# Shaping a nanobody against a CPCC domain

The surface covered by this nanobody combined hydrophobic side chains on strands and a helix with an exposed glutamate and several arginines. It belonged to a cysteine-rich CPCC domain-containing protein from Actinomycetes, possibly as one domain of a longer chain.

Target sequence: MDTRRPCPCCGHLVFDIEDGWPGSFAICPICFWEDDPQQFRWPFMPRGANRVSLVEAQKNFQAFGACDQQGRRFTRPPAGDEPLDPDWRPIDPAEDFFEDWRSGSHRPWPVTPSVICWWLPGEPLRSRSRRCRTWW

Starting nanobody: QVQLQESGGGLVQPGGSLRLSCAASGSTVRGKHVGWYRQAPGKQREPVAISAFDGLILYAEPVKGRFTISRDNAQNKVYLQMNSLKPEDTAVYYCWLKEPGSPYDSWGQGTQVTVSS

Backbone model:
Amino acid sequence: MDTRRPCPCCGHLVFDIEDGWPGSFAICPICFWEDDPQQFRWPFMPRGANRVSLVEAQKNFQAFGACDQQGRRFTRPPAGDEPLDPDWRPIDPAEDFFEDWRSGSHRPWPVTPSVICWWLPGEPLRSRSRRCRTWW
Amino acid sequence: QVQLQESGGGLVQPGGSLRLSCAASGSTVRGKHVGWYRQAPGKQREPVAISAFDGLILYAEPVKGRFTISRDNAQNKVYLQMNSLKPEDTAVYYCWLKEPGSPYDSWGQGTQVTVSS
């Protein structure tokens, strides 16, 4: 049974659902992103465990291979058992919708693997991809 | 409040070795991200080595194969073994501790490492 899950920043299979992903607080060895459940739930939130938002971290990874400038000194290439998840993709603001982190929602933490993330298939396109909203 | 105290710095010739020690109080190192950063004169503080709370160990590229981070949870200490030292390693070395999920870092006072021929 494959328990590996993608890093929200770089998409490589480096986190483990048995260790509490998403929101394990583990550090990605490839891009240096800390798995912060708040910044996963609110990808535009500018500060949490990481000093940049998840959306910014994804852009940084594409530009220079790390979630932020300090992470560049710790990153490494993916290992052979750390492939890019073929289903994962970066956030697309045109297709993916998130709560505004400033609006103050305090609904309970999602606790199950059935939680829908932005990159996973969900309702048909006409109903919009609100997959990350549903685990909230 | 967390307090971190480094020791073990000093003057050493190129090719030599030093072992830095960091004693923590006010928090345990078990269950935390811990590590070492350094700052050379006129440069920004840069990461050196991290031991993540879950056992992942990361090294900055210039020190891979020469430095080894370790921790002793029972004695509440973090270590940095520095071998094959080069003049470029000259810096103040800082112990670092971060609670998983926290935006706030804790820092020691620093210990000077000087590598010169």
């Amino acid at each position: 049974m494959d328990t590996r899950r993608p890093c929200p920043c770089c998409g490589h299979l480096v986190f483990d659902i048995e260790d509490g992903w998403p929101g394990s607080f583990a550090i990605c060895p490839i891009c240096f992103w800390e798995d912060d459940p708040q910044q996963f739930r609110w990808p535009f939130m500018p500060r949490g465990a990481n000093r940049v938002s998840l959306v910014e971290a994804q852009k940084n990874f594409q530009a220079f291979g790390a979630c932020d400038q300090q992470g560049r000194r710790f990153t490494r290439p993916p290992a052979g058992d750390e492939p890019l998840d073929p289903d994962w993709r970066p956030i697309d603001p045109a297709e993916d919708f998130f709560e505004d982190w400033r609006s103050g929602s305090h609904r309970p933490w999602p606790v199950t693997p059935s939680v829908i993330c932005w990159w996973l298939p969900g309702e048909p396109l006409r109903s919009r991809s609100r997959r990350c909203r549903t685990w909230w | 409040q967390v307090q971190l105290q480094e020791s073990g710095g000093g003057l050493v010739q190129p090719g030599g070795s030093l072992r830095l020690s960091c004693a923590a109080s006010g928090s345990t190192v078990r269950g935390k991200h811990v590590g070492w950063y350094r700052q050379a004169p006129g440069k920004q503080r840069e990461p050196v080595a991290i031991s993540a709370f879950d056992g992942l160990i990361l090294y900055a590229e210039p020190v891979k194969g020469r430095f080894t981070i370790s921790r002793d949870n029972a004695q509440n200490k973090v270590y940095l073994q520095m071998n094959s030292l080069k003049p470029e390693d000259t810096a103040v070395y800082y112990c670092w501790l971060k609670e998983p999920g926290s935006p706030y870092d804790s820092w020691g006072q620093g210990t000077q490492v000087t590598v010169s021929s």

All structures and binding outcomes here were computed, not measured. Numbering runs sequentially along each chain rather than following an antibody scheme.

The nanobody's CDR2 loop covered the target's Phe25, Ile27, Pro29, Phe32 and Phe74. CDR3 formed salt bridges with target Glu34 and Arg51, and the framework formed another with target Arg73. Each candidate carried two nanobody mutations and was compared with the current lead, initially the starting design.

## Candidate 1

Alanine was put in place of Pro100, which rested on target Phe25, and leucine in place of Gly101, whose backbone hydrogen-bonded to target Glu34. The pair was predicted to diminish binding. No reliable pose emerged, perhaps because CDR3 depended on proline's rigidity or glycine's unusual backbone freedom.

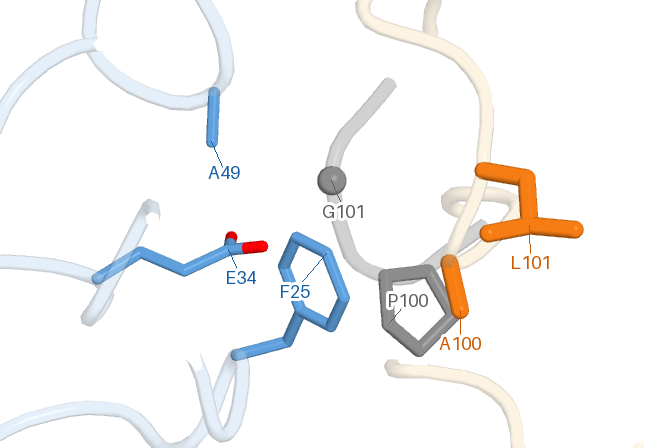
Ala100 and Leu101 overlaid on the lead's pose near target Phe25, Glu34 and Ala49, with old side chains gray, new ones orange and target residues blue. Only one of the repeated predictions is pictured each time, with dashes for its possible hydrogen bonds; the discussion ignores those that don't recur across predictions.

## Candidate 2

Arginine stood in place of Lys98, which formed the salt bridge with target Glu34 and hydrogen-bonded to target Ala49's backbone. Glutamate stood in place of Pro100, beside target Phe25. Weaker binding was predicted, with uncertain placement. Arginine preserved the charge, whereas glutamate brought an acid near target Glu34, a plausible but unisolated cause.

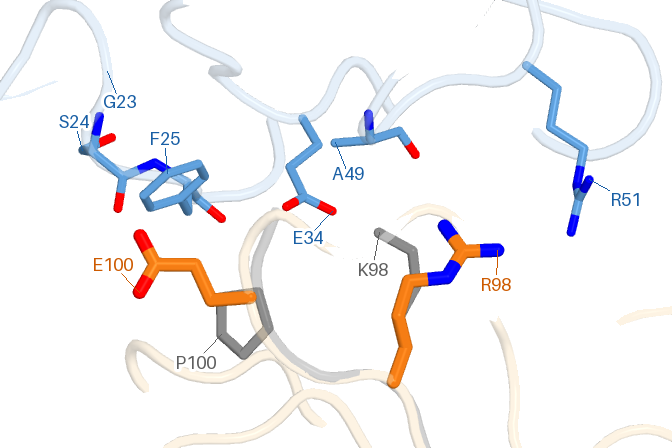
Arg98 and Glu100 overlaid on the lead's pose near target Phe25, Glu34 and Ala49.

## Candidate 3

This candidate had isoleucine in place of Val29, which made no lasting contact, and tyrosine in place of Phe53, which lay against target Phe25. Predicted binding was essentially unchanged. Tyr53 kept the ring contact and hydrogen-bonded to target Ser24's backbone, while nanobody Pro47 reached target Gln70. The new bond may merely have replaced one to water.

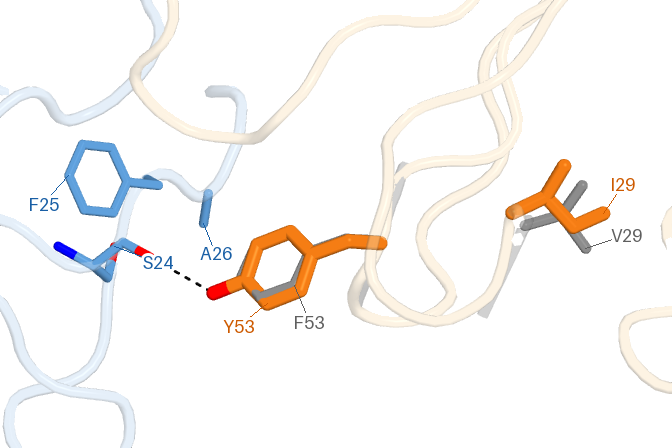
Tyr53 and Ile29, with target Ser24, Phe25 and Ala26.

## Candidate 4

Glycine went in place of both Phe53, the partner of target Phe25, and Asp54, which grazed target Ala26. The candidate was predicted to bind about as tightly as the current lead. Neither glycine kept a steady contact, suggesting that the ring at 53 was dispensable in this setting.

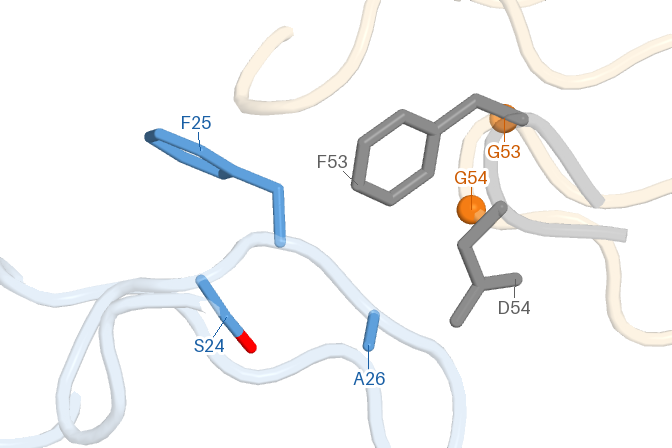
Gly53 and Gly54, with target Ser24, Phe25 and Ala26.

## Candidate 5

Isoleucine in place of Phe53, next to target Phe25, accompanied valine in place of Gly101, the backbone partner of target Glu34. Together they were predicted to diminish binding sharply, and the complex could not be modelled dependably. Since position 53 had tolerated glycine, suspicion fell on branched valine distorting CDR3.

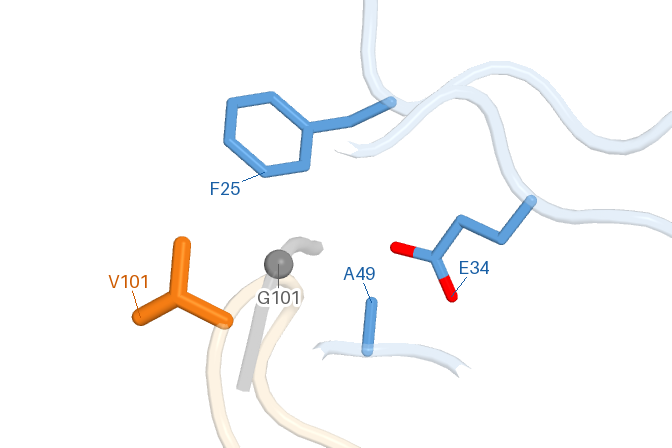
Val101, with target Phe25, Glu34 and Ala49.

## Candidate 6

Phenylalanine was introduced in place of Pro100, which touched target Phe25, and histidine in place of Tyr104, which had no persistent contact. This nanobody was predicted to bind far more weakly. Its position was unresolved; a bulky ring may have fitted poorly where compact proline had shaped the loop.

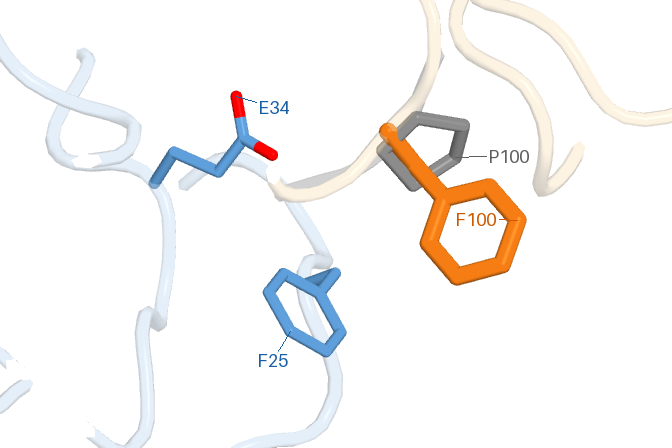
Phe100, with target Phe25 and Glu34.

## Candidate 7

Here methionine sat in place of Leu56, which covered target Ile27 and Pro29, and phenylalanine in place of Ser102, which brushed target Gly48 and Ala49. The mutations were predicted to diminish binding. With no trustworthy pose, looser packing by flexible methionine and crowding by phenylalanine both remained possible.

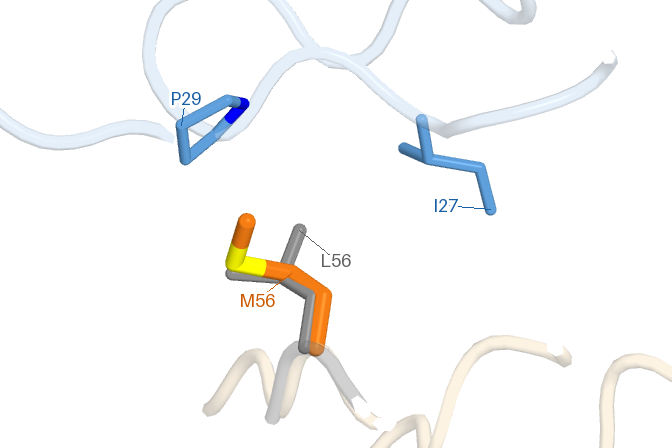
Met56, with target Ile27 and Pro29.

## Candidate 8

Two residues contacting target Phe25 changed, with histidine in place of Phe53 and alanine in place of Pro100. The candidate was predicted to bind more weakly and had no well-defined orientation. It shared Ala100 with candidate 1, which strengthened the case for proline without isolating it.

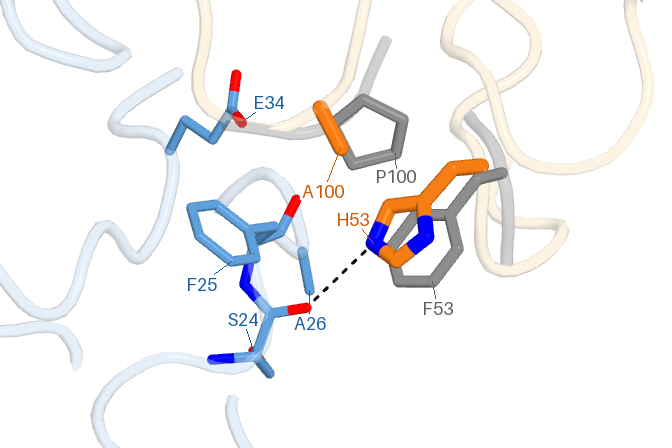
His53 and Ala100, with target Ser24, Phe25, Ala26 and Glu34.

## Candidate 9

Lysine was placed in CDR1 in place of His33, which hydrogen-bonded to target Phe25's backbone and leaned on target Ile27. Arginine came in place of Leu58, which nestled among target Pro29, Phe32 and Phe74. Much weaker binding was predicted, without a credible pose. Burying charges against these hydrophobic residues was probably costly.

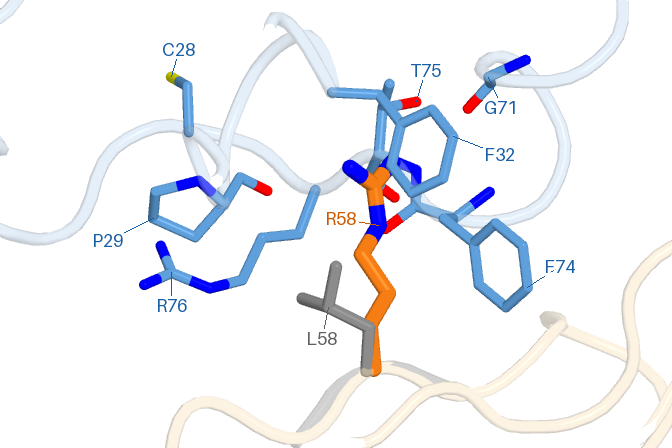
Arg58 overlaid on the lead's pose near target Pro29, Phe32 and Phe74.

## Candidate 10

Tyrosine in place of Phe53, against target Phe25, was paired with proline in place of Leu58, against target Pro29, Phe32 and Phe74. This combination was predicted to diminish binding, and its docking was uncertain. Tyr53 had been tolerated earlier, so proline, with less reach and no backbone hydrogen to donate, was the likelier cause.

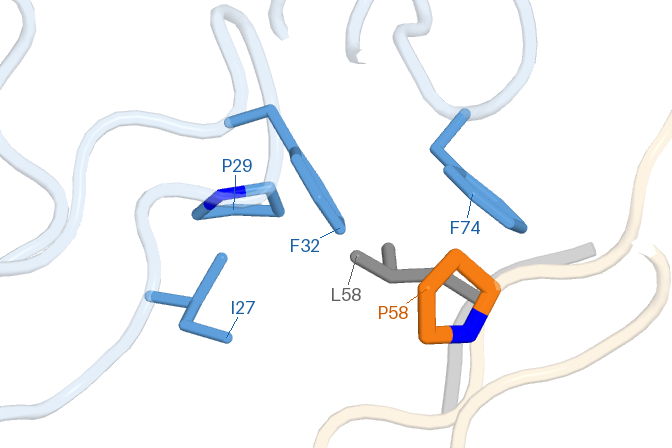
Pro58, with target Ile27, Pro29, Phe32 and Phe74.

## Candidate 11

Asparagine appeared in place of His33, which contacted target Phe25 and Ile27, and valine in place of Lys98, which bonded to target Glu34 and Ala49. The result was predicted to bind far more weakly. No pose was convincing, but valine could not form the salt bridge, and asparagine offered less packing surface.

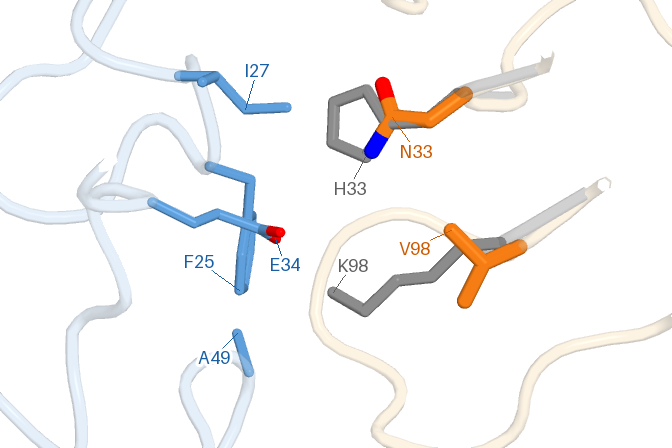
Asn33 and Val98, with target Phe25, Ile27, Glu34 and Ala49.

## Candidate 12

Valine in place of Ala52, which skimmed target Ile27, came with phenylalanine in place of Lys98, the charge partner of target Glu34. These were predicted to diminish binding greatly, leaving the arrangement undetermined. Like candidate 11, this suggested that Glu34 needed a positive neighbor, although Val52 may have contributed.

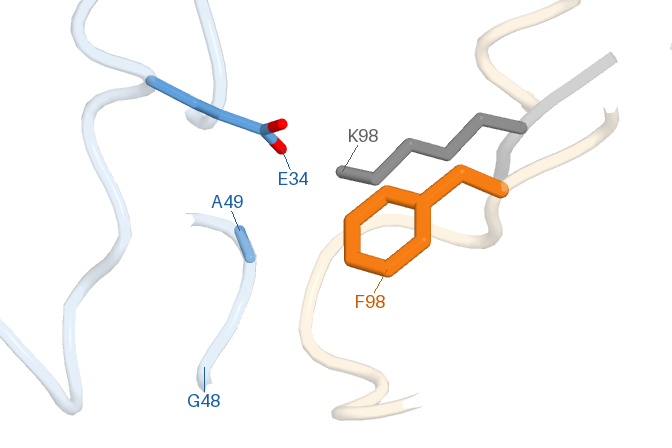
Phe98, with target Glu34, Gly48 and Ala49.

## Candidate 13

The mutations were leucine in place of Phe53, beside target Phe25, and aspartate in place of Gly101, whose backbone bonded to target Glu34. The nanobody was predicted to bind more weakly and could not be placed reliably. Aspartate may have repelled Glu34, though restricted backbone freedom would account for all three replacements of this glycine.

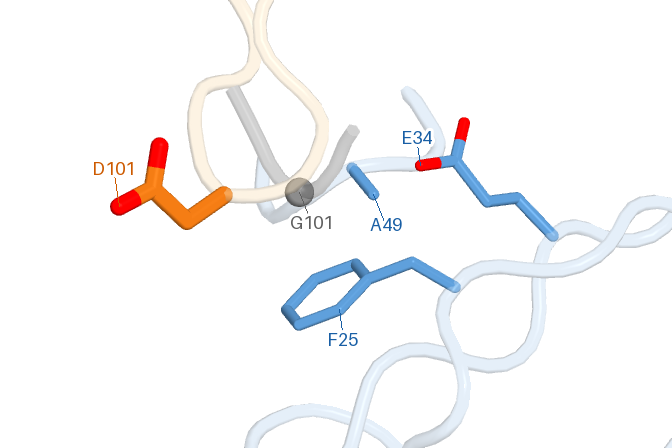
Asp101, with target Phe25, Glu34 and Ala49.

## Candidate 14

Serine was set in place of Tyr59, at the fringe of target Arg73 and Phe74. Methionine was set in place of Pro103, which lay against target Arg47 and hydrogen-bonded to it through the backbone. The pair was predicted to boost binding greatly and became the current lead.

Ser59 remained peripheral, while Met103 lost the hydrogen bond and only grazed target Arg47 and Gly48. These contacts did not explain the gain. Removing proline might have relaxed CDR3, but neither mutation was tested alone.

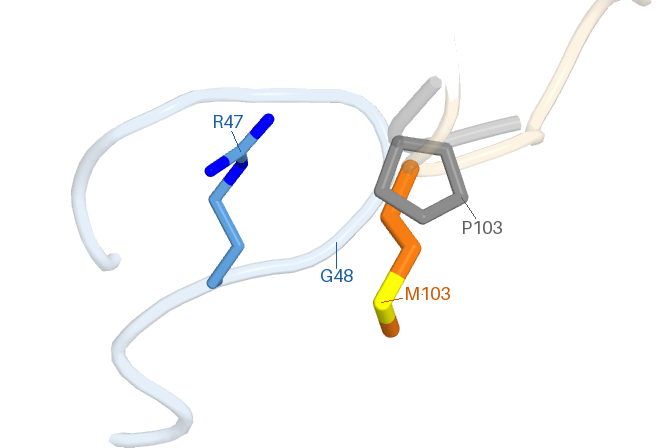
Met103, with target Arg47 and Gly48.

## Candidate 15

The new lead received glutamine in place of Ala52, near target Ile27, and tyrosine in place of Phe53, now against target Phe25 and Ala26. This was predicted to diminish binding.

Gln52 met target Ala26, Tyr53 bonded to target Ser24's backbone, and the pose shifted. Nanobody Tyr37, Gly101 and Met103 gained contacts with target Phe74, Ala49 and Arg51, respectively. However, nanobody Glu46 lost its salt bridge to target Arg73, Pro47 left that arginine, and Ile50 left target Phe32. The larger glutamine may have displaced the nanobody.

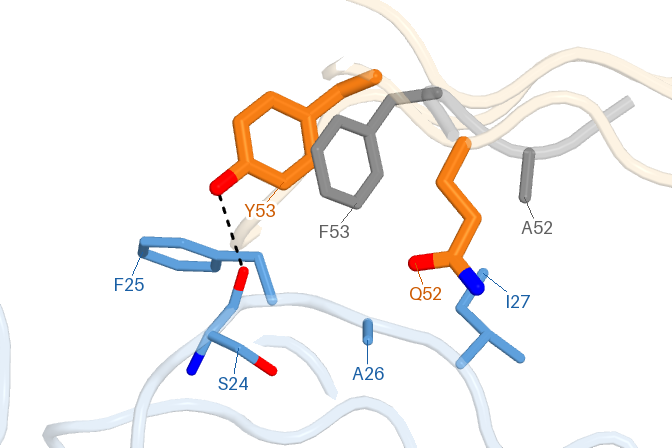
Gln52 and Tyr53, with target Ser24, Phe25, Ala26 and Ile27.

## Candidate 16

Glycine in place of Asp54, marginally touching target Ala26, joined isoleucine in place of Ser102, close to target Gly48 and Ala49. The candidate was predicted to bind much more weakly, with no settled pose. Gly54 had been tolerated in candidate 4, so bulk at 102 seemed the likelier problem, consistent with candidate 7.

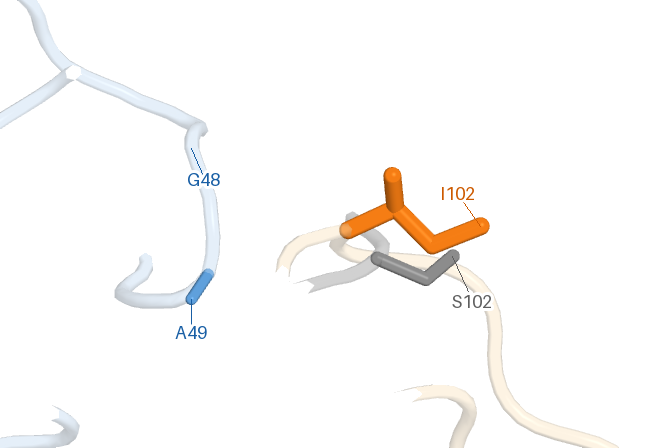
Ile102, with target Gly48 and Ala49.

## Candidate 17

Glutamate was used in place of Ser59, bordering target Arg73 and Phe74, and arginine in place of Lys98, which engaged target Glu34 and Ala49. Predicted to bind far more tightly, this candidate became the current lead.

Arg98 kept the salt bridge but gave up the Ala49 contacts, and Glu59 stayed peripheral. Nanobody Ala60 gained contact with target Phe74, while Leu58 lost target Pro29. Arginine's broad charged group may have suited Glu34, and glutamate may have complemented Arg73 at a distance. The loss in candidate 2 now pointed more firmly to its Glu100.

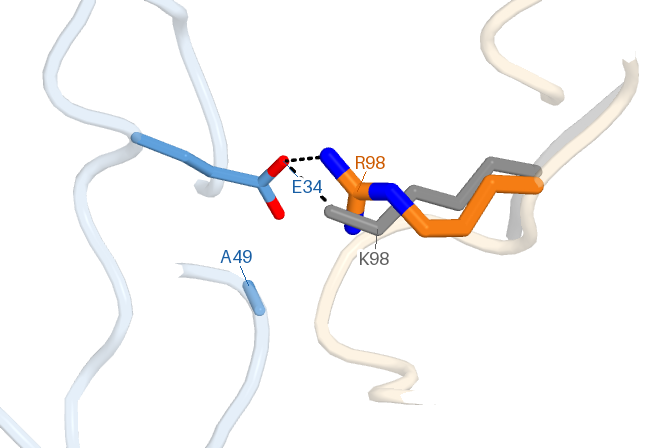
Arg98, with target Glu34 and Ala49.

## Candidate 18

Tyrosine went in place of Phe53, against target Phe25, and lysine in place of Arg98, paired with target Glu34. The changes were predicted to diminish binding, so the current lead stood.

Lys98 kept the salt bridge and regained the hydrogen bond to target Ala49, Tyr53 bonded to target Ser24, and nanobody Tyr37 reached target Gln70. Extra hydrogen bonds therefore did not ensure improvement. Given tyrosine's earlier neutrality, the result suggested a preference for arginine at 98.

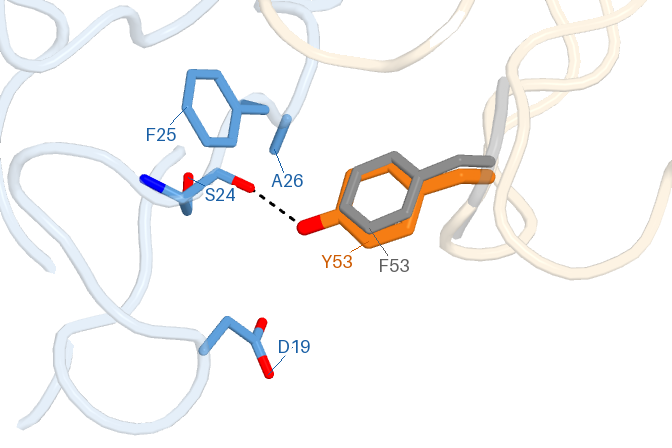
Tyr53, with target Ser24, Phe25 and Ala26.

## What the target favored

Candidate 17 was the best design overall, predicted to bind far more tightly than the start, with a confidently modelled interface. It carried glutamate in place of Tyr59, arginine in place of Lys98 and methionine in place of Pro103, which in this model lay against target Arg47 and Gly48.

Final nanobody: QVQLQESGGGLVQPGGSLRLSCAASGSTVRGKHVGWYRQAPGKQREPVAISAFDGLILEAEPVKGRFTISRDNAQNKVYLQMNSLKPEDTAVYYCWLREPGSMYDSWGQGTQVTVSS

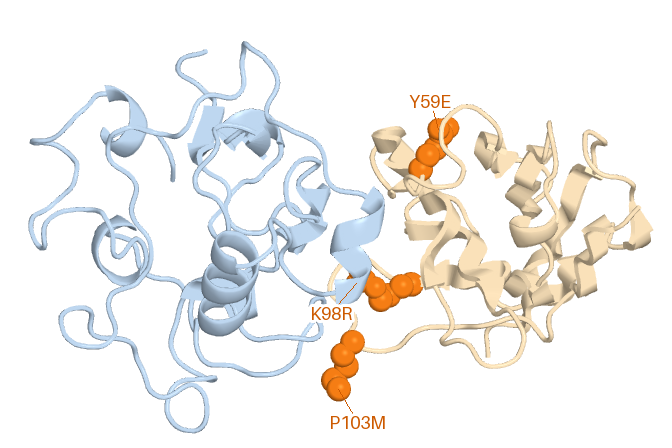
The final complex, with the target pale blue, the nanobody pale orange and side chains differing from the start as orange spheres.

The predictions favored a positive side chain at nanobody position 98, apparently best as arginine, facing target Glu34. Nanobody His33 and the Gly101 backbone also hydrogen-bonded to that glutamate. Hydrophobic Ile50, Leu56 and Leu58 covered the target's Ile27, Pro29, Phe32 and Phe74, while acidic Glu46 and Asp105, never varied, paired with target Arg73 and Arg51.

The predictions also favored retaining the nanobody's Pro100 and Gly101, with small residues at 52 and 102. Position 53 could tolerate change, and 59 and 103 offered room for improvement. Though inferred from paired mutations, the changes to avoid were hydrophobic residues at 98, charge or proline at 58, replacement of His33, and added bulk or negative charge at the tip of CDR3.